The starting design was a nanobody of 113 residues modelled against a bacterial NlpC/P60 family protein. All structures and binding effects described here were computed, and experiments might show something different. Residues are numbered sequentially along each chain rather than by an antibody scheme.

Target sequence: MQAVEGAKVDYKDDFSNVRPGDLLFFGEKKISHVAISLGGKDYIHQSGDVHINSFDPNTQNYNEKNHKKLKAVRRFF

Starting binder: QVQLVESGGGLVQPGRSLRLSCAASGYTISGEPVAWYRQAPGKQRELVASIFLKGFTYYADSVKGRFTISRDNGKNTVYLQMNSLKPEDTAVYYCNVGLPGYWGQGTQVTVSS

Folding the sequences together gives this model.
Amino acid sequence: MQAVEGAKVDYKDDFSNVRPGDLLFFGEKKISHVAISLGGKDYIHQSGDVHINSFDPNTQNYNEKNHKKLKAVRRFF
Amino acid sequence: QVQLVESGGGLVQPGRSLRLSCAASGYTISGEPVAWYRQAPGKQRELVASIFLKGFTYYADSVKGRFTISRDNGKNTVYLQMNSLKPEDTAVYYCNVGLPGYWGQGTQVTVSS
């Protein structure tokens, strides 16, 4: 069995191209964390605990640290 | 070597139920995120359900109340219980284990009169 290669998603500044199920890759020098998009700016992930966070800085669940570390969004077919 | 085997698909009438299984070998699923995706002909793959640490779950709006994701760590297997099936649920269902994860080959679910 081979892993399916994901296609790069151009998430733009407003994340309008990001769909539920896209994978979000976070890191600094290398990828250290991956989340599942819920569409647009919302995502779910686990790191110790399970969280639903947002890339919208005007929301209570905005996570600035993760936003600064977002490196790629990929979509699997 | 990691293997994921989806099973439990089939042809069923609307309103009936199916239980999908995703059995993993070569990779321990305990504590790992697991998700079910589906892909209908001519459509893009979409997220259906996911299960996380401590049994936290997420469901797409289109399946809430009808589908239940669960896991059996002793059997290293994740399940998708699909009740009240509709023609719109017709698709190949794939499991994704871990993140960015491993993908199975898929199991076909067809809901038709």
């Amino acid at each position: 069995m081979q892993a399916v290669e994901g296609a790069k998603v151009d998430y733009k500044d407003d994340f309008s191209n990001v769909r539920p199920g896209d994978l979000l890759f976070f890191g600094e020098k290398k990828i250290s964390h991956v989340a599942i998009s819920l569409g647009g700016k919302d995502y779910i992930h686990q790191s110790g605990d399970v969280h639903i966070n947002s890339f919208d800085p005007n929301t209570q669940n905005y996570n600035e640290k993760n936003h600064k570390k977002l490196k790629a969004v990929r979509r699997f077919f | 070597q990691v293997q994921l085997v989806e099973s439990g698909g089939g042809l069923v009438q609307p309103g009936r139920s199916l239980r999908l299984s995703c059995a993993a070998s070569g990779y321990t699923i305990s504590g790992e995120p697991v998700a079910w995706y589906r892909q209908a002909p001519g459509k893009q793959r979409e997220l259906v359900a996911s299960i996380f640490l401590k049994g936290f779950t997420y469901y797409a709006d289109s399946v809430k109340g009808r589908f239940t994701i669960s896991r059996d760590n002793g059997k290293n297997t994740v399940y998708l219980q699909m009740n009240s099936l509709k023609p719109e649920d017709t698709a190949v269902y794939y499991c994704n284990v871990g993140l960015p994860g491993y993908w199975g080959q898929g199991t076909q679910v067809t809901v038709s009169s």

The binder sat against several target strands and their adjoining loops. In CDR2, F52 lay across target I36, I44, Q46 and V50, flanked by F56 and Y58. The backbones of binder G31 and L53 hydrogen-bonded to target Q46, while CDR3 residues L99 and P100 covered a hydrophobic patch around target L23, F25 and V34. The framework added contacts with target R19, P20, G21, F76 and F77. Each mutant was compared with its parent, the best design at that point.

The first mutant was L53G + Y58K + Y102H. Binder L53 had rested on target Q46, Y58 lay against target L38, and Y102 grazed target M1. The mutant was predicted to bind much less tightly than the parent. It could not be placed reliably, possibly because CDR2 had given up nonpolar surface at both 53 and 58.

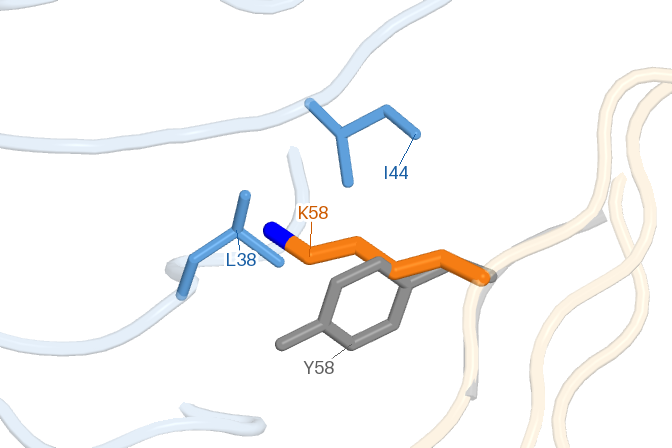
Y58K beside target L38 and I44, with the old side chain gray, the new one orange and target residues blue, as in all the close-ups. In every panel, a dashed line is a polar contact in that particular model; the text follows the consensus of the predictions, so the two can differ.

P33S + F52W + L99Q + P100E replaced the central F52, the proline against target Q46, and the CDR3 pair covering target L23, F25, V34 and I36. The predicted interaction lost a great deal of strength. No dependable complex emerged. Polar groups on the hydrophobic patch were a plausible cause, though no swap was tested alone.

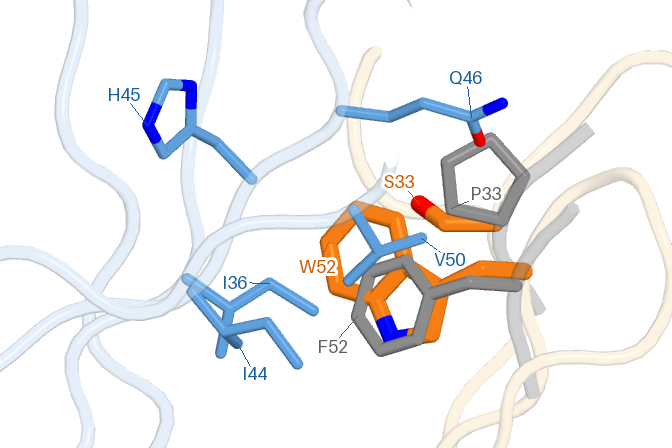
F52W and P33S with target I36, I44, H45, Q46 and V50.

F52Y + L53I + Y58W + Y102F altered the CDR2 residues facing target I36, L38, I44, Q46 and V50, along with the peripheral Y102. The predicted consequence was stronger binding, and this mutant became the parent. Binder I53 kept the backbone bond to target Q46 and also reached G48 and D49. W58 stayed on target L38, Y52 gave up target I36, and F102 made no lasting contact. Wider coverage by I53 may have helped, but the four swaps shared the credit.

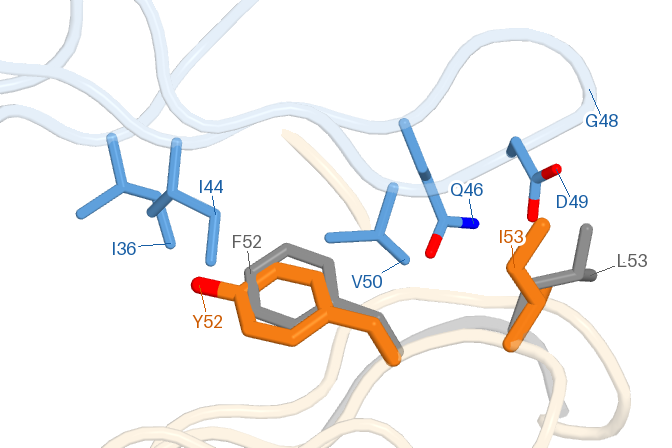
F52Y and L53I with target I44, Q46, G48, D49 and V50.

In G31D + Y52F + L99R, the outgoing G31 had bonded to target Q46, Y52 covered target I44, Q46 and V50, and L99 met target L23, V34 and I36. The result was a far looser binder in the prediction, with no trustworthy position on the target. Since the starting design had accommodated F52, the new charges were likelier causes, especially an arginine facing hydrocarbon side chains.

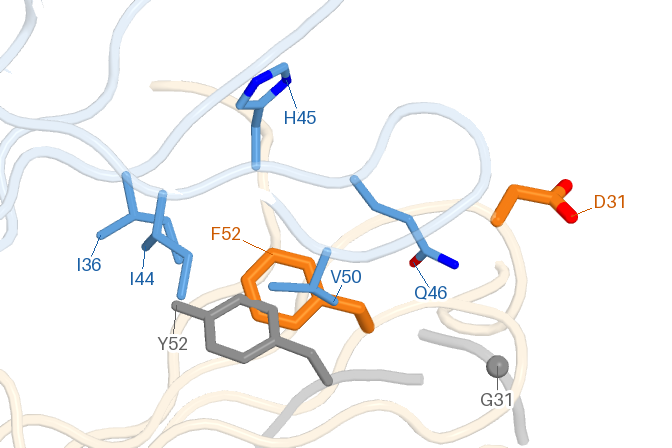
Y52F and G31D with target I36, I44, Q46 and V50.

Y52V + W58M + L99I + P100D removed the aromatic rings over target V50 and L38 and changed both CDR3 residues on the hydrophobic patch. As modelled, it impaired binding. The binder adopted a different pose, with V52 on target L23, F25 and V34, M58 on target F76 and F77, and I99 on target F25, I31, K71 and A72. D100 formed a salt bridge with target K8, but these contacts apparently did not make up for the original fit.

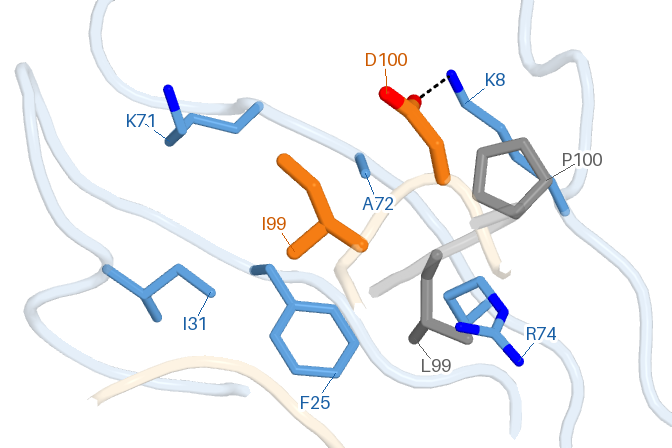
L99I and P100D with target K8, F25, I31, K71 and A72.

Y52Q + K54Y + F56W changed the two rings sharing target I44 and V50, and a lysine at the edge of target G48 and D49. Predicted recognition was much poorer than in the parent. The binding geometry was unresolved, but a flexible, polar glutamine may have been a poor substitute for the ring at 52.

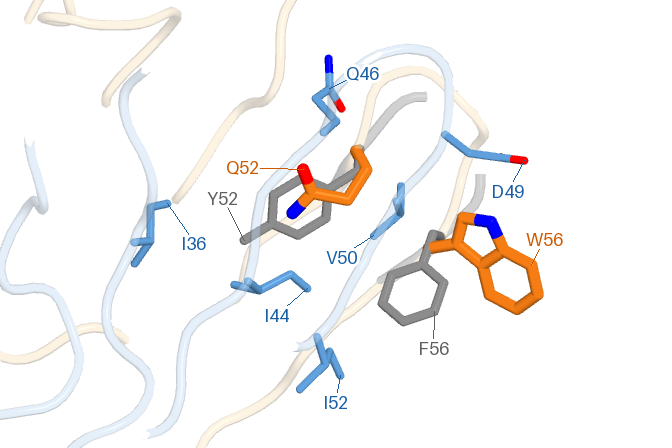
Y52Q and F56W with target I36, I44, Q46 and V50.

G31L + Y52W + F56V changed the same two rings and the glycine bonded to target Q46. This mutant was predicted to bind more tightly and became the new parent. Binder W52 spanned target I36, I44, H45, Q46 and V50, V56 touched only V50, and L31 kept the backbone bond. I53 exchanged target G48 for V50, and K54 formed a salt bridge with target D49. The smaller valine may have made room for the broad indole. F52W had earlier appeared in a much weaker mutant, so tryptophan did not guarantee a gain.

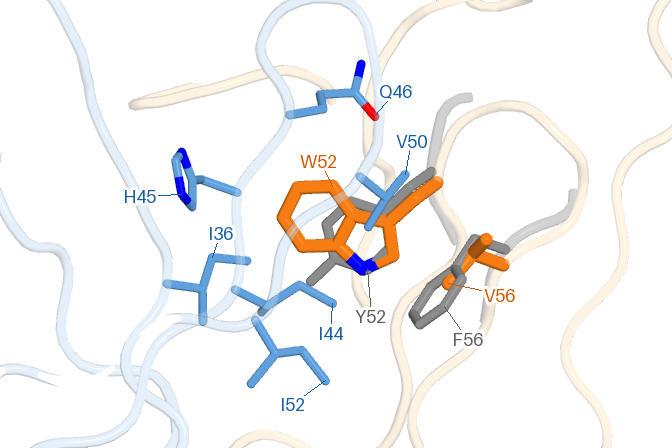
Y52W and F56V with target I36, I44, H45, Q46 and V50.

W52F + I53G + V56F + F102Y replaced that tryptophan, the isoleucine on target Q46, D49 and V50, the valine on V50, and a ring skimming target Q2. The modelled interaction was far weaker than the parent's. Binder F52 retained all of the tryptophan's partners, and F56 reached target I44, V50 and I52. However, G53 kept only its backbone bond, and K54 no longer lay against target D49. This pointed to the missing side chain at 53, consistent with the earlier glycine mutant.

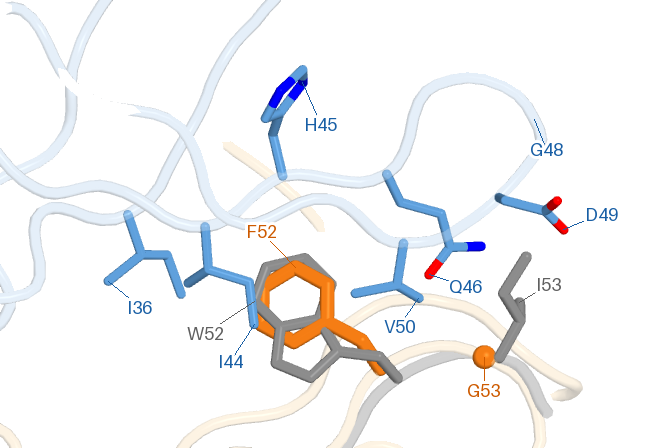
W52F and I53G with target I44, Q46, D49 and V50.

L31H + W52T + W58V + P100V changed the residue bonded to target Q46, the central indole, and the side chains on target L38 and F25. The computed consequence was severely weakened binding. No credible arrangement was found, perhaps because short, branched residues could not cover the area of the two tryptophans.

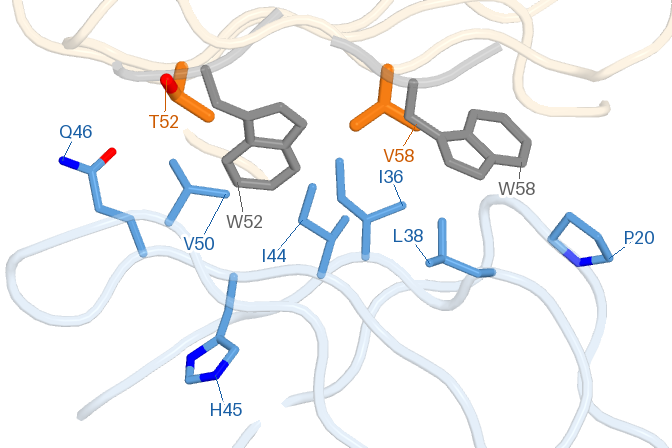
W52T and W58V with target I36, L38, I44, Q46 and V50.

L31I + V56P + L99I + F102L involved binder residues that met target Q46, V50, V34 and I36, and marginally Q2. It was predicted to be a much looser binder than the parent, and its placement was uncertain. All four swaps were nonpolar, suggesting that shape mattered: proline constrains the backbone, and isoleucine branches closer to it than leucine does.

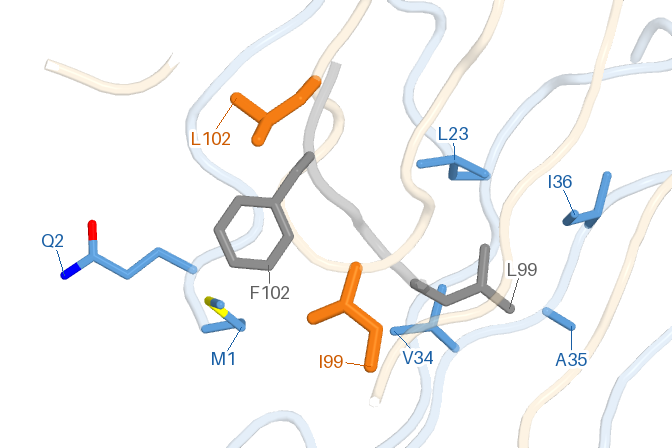
L99I and F102L with target Q2, L23, V34 and I36.

In L31Y + L99M + G101R + F102Y, the original L31 had bonded to target Q46, L99 sat on target V34 and I36, and G101 and F102 brushed target Q2. In the model, these swaps impaired binding. Binder Y31 kept the bond, M99 covered target L23, V34 and I36, P100 gained target L23 and F76, and R101 only grazed target M1. Methionine thus seemed to fit the patch, but I53 slipped off target V50 and K54 eased away from D49, which may have outweighed the added contacts.

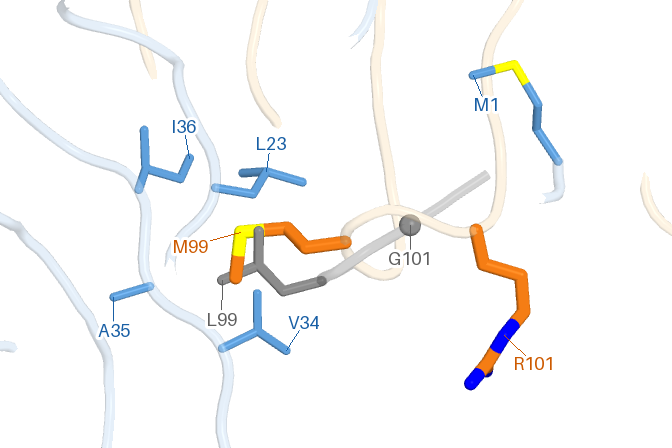
L99M and G101R with target M1, L23, V34 and I36.

L31Q + P33T + W52L replaced three binder residues that converged on target Q46. Computed recognition fell far below the parent's. Q31 lost the backbone bond, T33 made only glancing contact, and L52 held just target I44 and V50. Binder I53, K54 and Q44 also shed contacts. The swaps had probably dismantled much of the enclosure around target Q46.

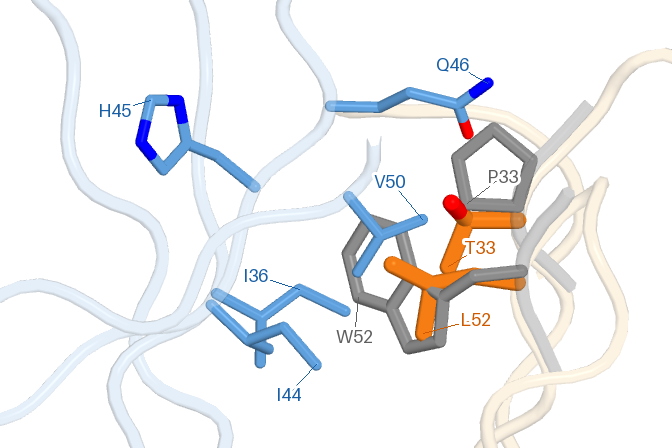
W52L and P33T with target I36, I44, Q46 and V50.

E32I + W52H + F102W changed the central indole and two residues in slight contact with target Q46 and Q2. The mutant was expected to bind much less tightly and settled into no reliable position. Histidine, though aromatic, may have been too small and polar for the surface formed by target I36, I44 and V50.

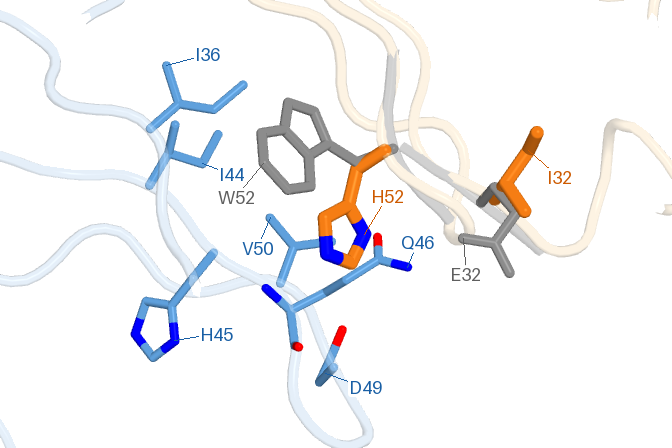
W52H and E32I with target I36, I44, Q46 and V50.

A35V + W52N + K54I + W58K replaced an alanine close to target I36, both interface tryptophans of CDR2, and the lysine paired with target D49. The predicted interaction lost much of its strength, and the complex was poorly defined. Removing the salt bridge while putting polar groups over hydrophobic surface offered a likely explanation.

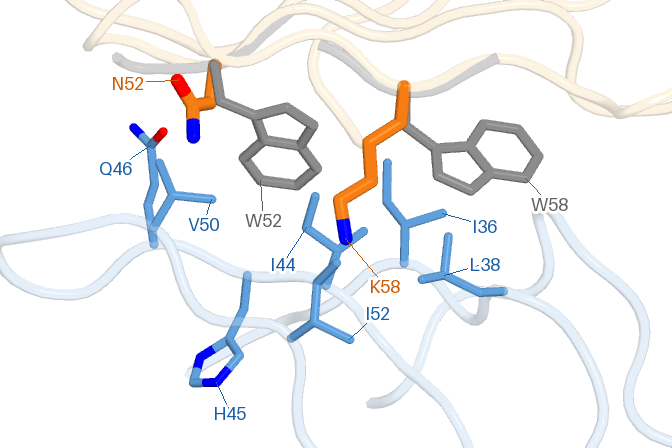
W52N and W58K with target I36, L38, I44 and V50.

L31N + E32D + K54N + L99K changed two residues by target Q46, the partner of target D49, and the leucine on target V34 and I36. The modelled consequence was greatly weakened binding. N31 kept the backbone bond, but D32, N54 and K99 made no lasting contact, and I53 lost target D49 and V50. Binder Y37 and R45 gained framework contacts, which apparently could not offset the lost salt bridge and hydrophobic cover.

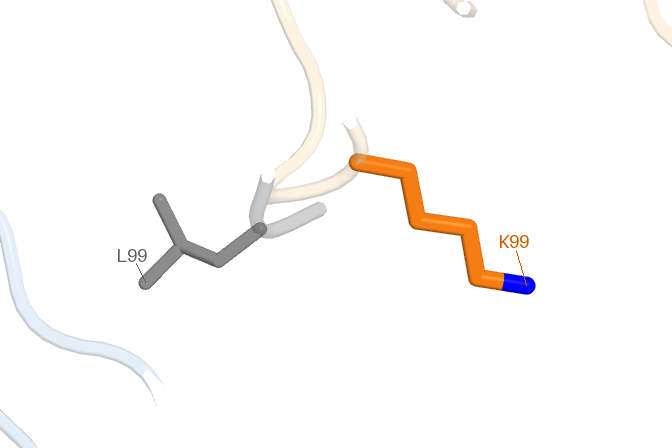
L99K, with no target residue near enough to be drawn.

P33S + A35T + G101R + F102M replaced the proline on target Q46 and three residues at the fringes of target I36 and Q2. The prediction gave a far looser binder with no dependable pose. The small original contacts did not explain so large a loss, although removing proline and glycine could have altered the loop shapes.

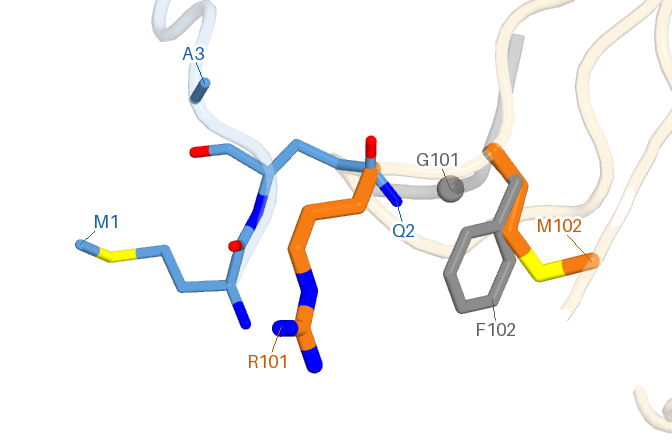
G101R and F102M with target M1, Q2 and A3.

L31V + E32D + L99F + F102L again changed the pair by target Q46, the leucine on target V34 and I36, and the ring near target Q2. It appeared to impair binding severely in the model. V31 kept the backbone bond and D32 stayed marginal, but F99 held only target V34 and L102 had no steady partner. I53 also left target V50, and K54 loosened from D49. A rigid ring may have fitted less well than leucine at 99.

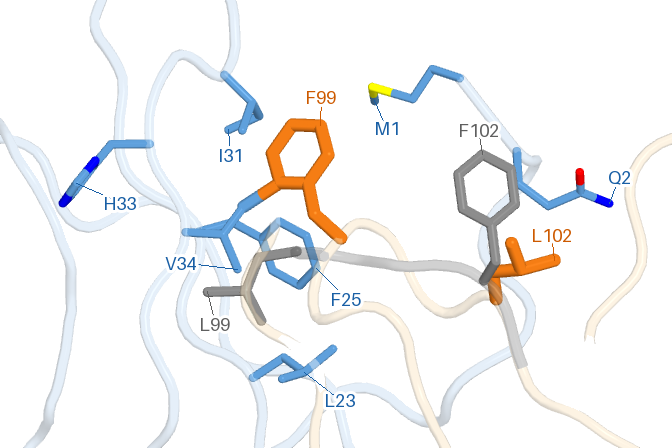
L99F and F102L with target Q2, L23, F25 and V34.

I53V + V56L + L99F + G101A changed both aliphatic residues on target V50, the leucine on target V34 and I36, and the glycine beside target Q2. Predicted recognition was much poorer than in the parent, and the binder could not be positioned with confidence. Phenylalanine at 99 was again a suspect, though shortening I53 could also have contributed.

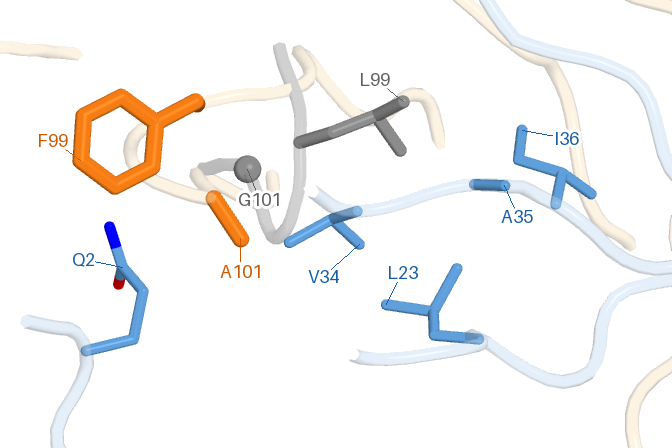
L99F and G101A with target Q2, L23, V34 and I36.

E32R + P33V + A35M altered CDR1, where E32 skimmed target Q46, P33 rested against it, and A35 just reached target I36. The mutant was predicted to bind much less tightly, with no reliable geometry. Every mutant lacking P33 had fared far worse, consistent with a role in shaping the loop, although that swap was never isolated.

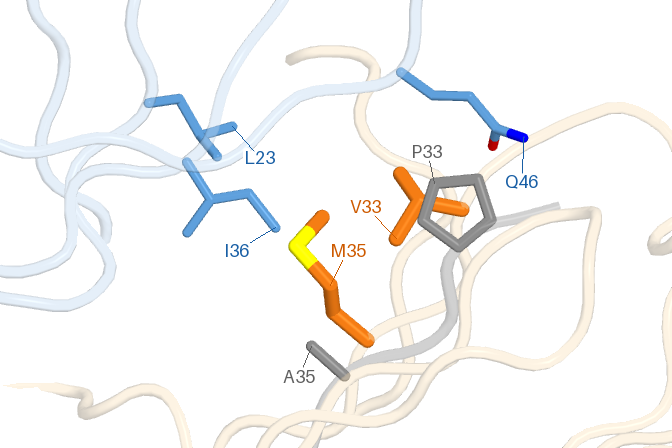
P33V and A35M with target L23, I36 and Q46.

The best design overall was the parent that arose from G31L + Y52W + F56V. Relative to the start, it carried G31L + F52W + L53I + F56V + Y58W + Y102F. Its predicted binding was far better than the starting design's, although the modelled interface was only moderately certain.

Final binder: QVQLVESGGGLVQPGRSLRLSCAASGYTISLEPVAWYRQAPGKQRELVASIWIKGVTWYADSVKGRFTISRDNGKNTVYLQMNSLKPEDTAVYYCNVGLPGFWGQGTQVTVSS

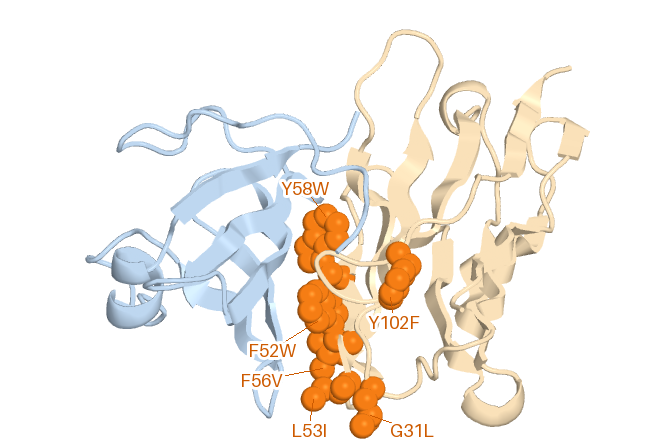
The final complex, with the target pale blue, the binder pale orange and the side chains that differ from the start as orange spheres.

The predictions favored an interface centered on target Q46 and the hydrophobic surface of I36, I44 and V50. This called for a large aromatic residue at binder position 52, with the best design pairing tryptophan there with a small valine at 56. Isoleucine at 53 covered the adjoining target loop, lysine at 54 paired with target D49, and an aromatic residue at 58 covered target L38. Binder P33 and the backbones of 31 and 53 held target Q46, and several side chains at 31 preserved its bond. In CDR3, the predictions favored L99 on target V34 and I36 and P100 on target F25, while framework residues Y37, Q44, R45, L47 and W103 engaged the target's R19 to G21 segment and its terminal phenylalanines.

Because the swaps always came in groups, these preferences remained inferences. The predictions argued against small or strongly polar residues at 52, glycine at 53, nonaromatic residues at 58, charged or polar residues at 99, and removal of either interface proline. Even nonpolar replacements for L99 appeared only in mutants predicted to be weaker, suggesting that this target required a matching shape as well as a hydrophobic surface.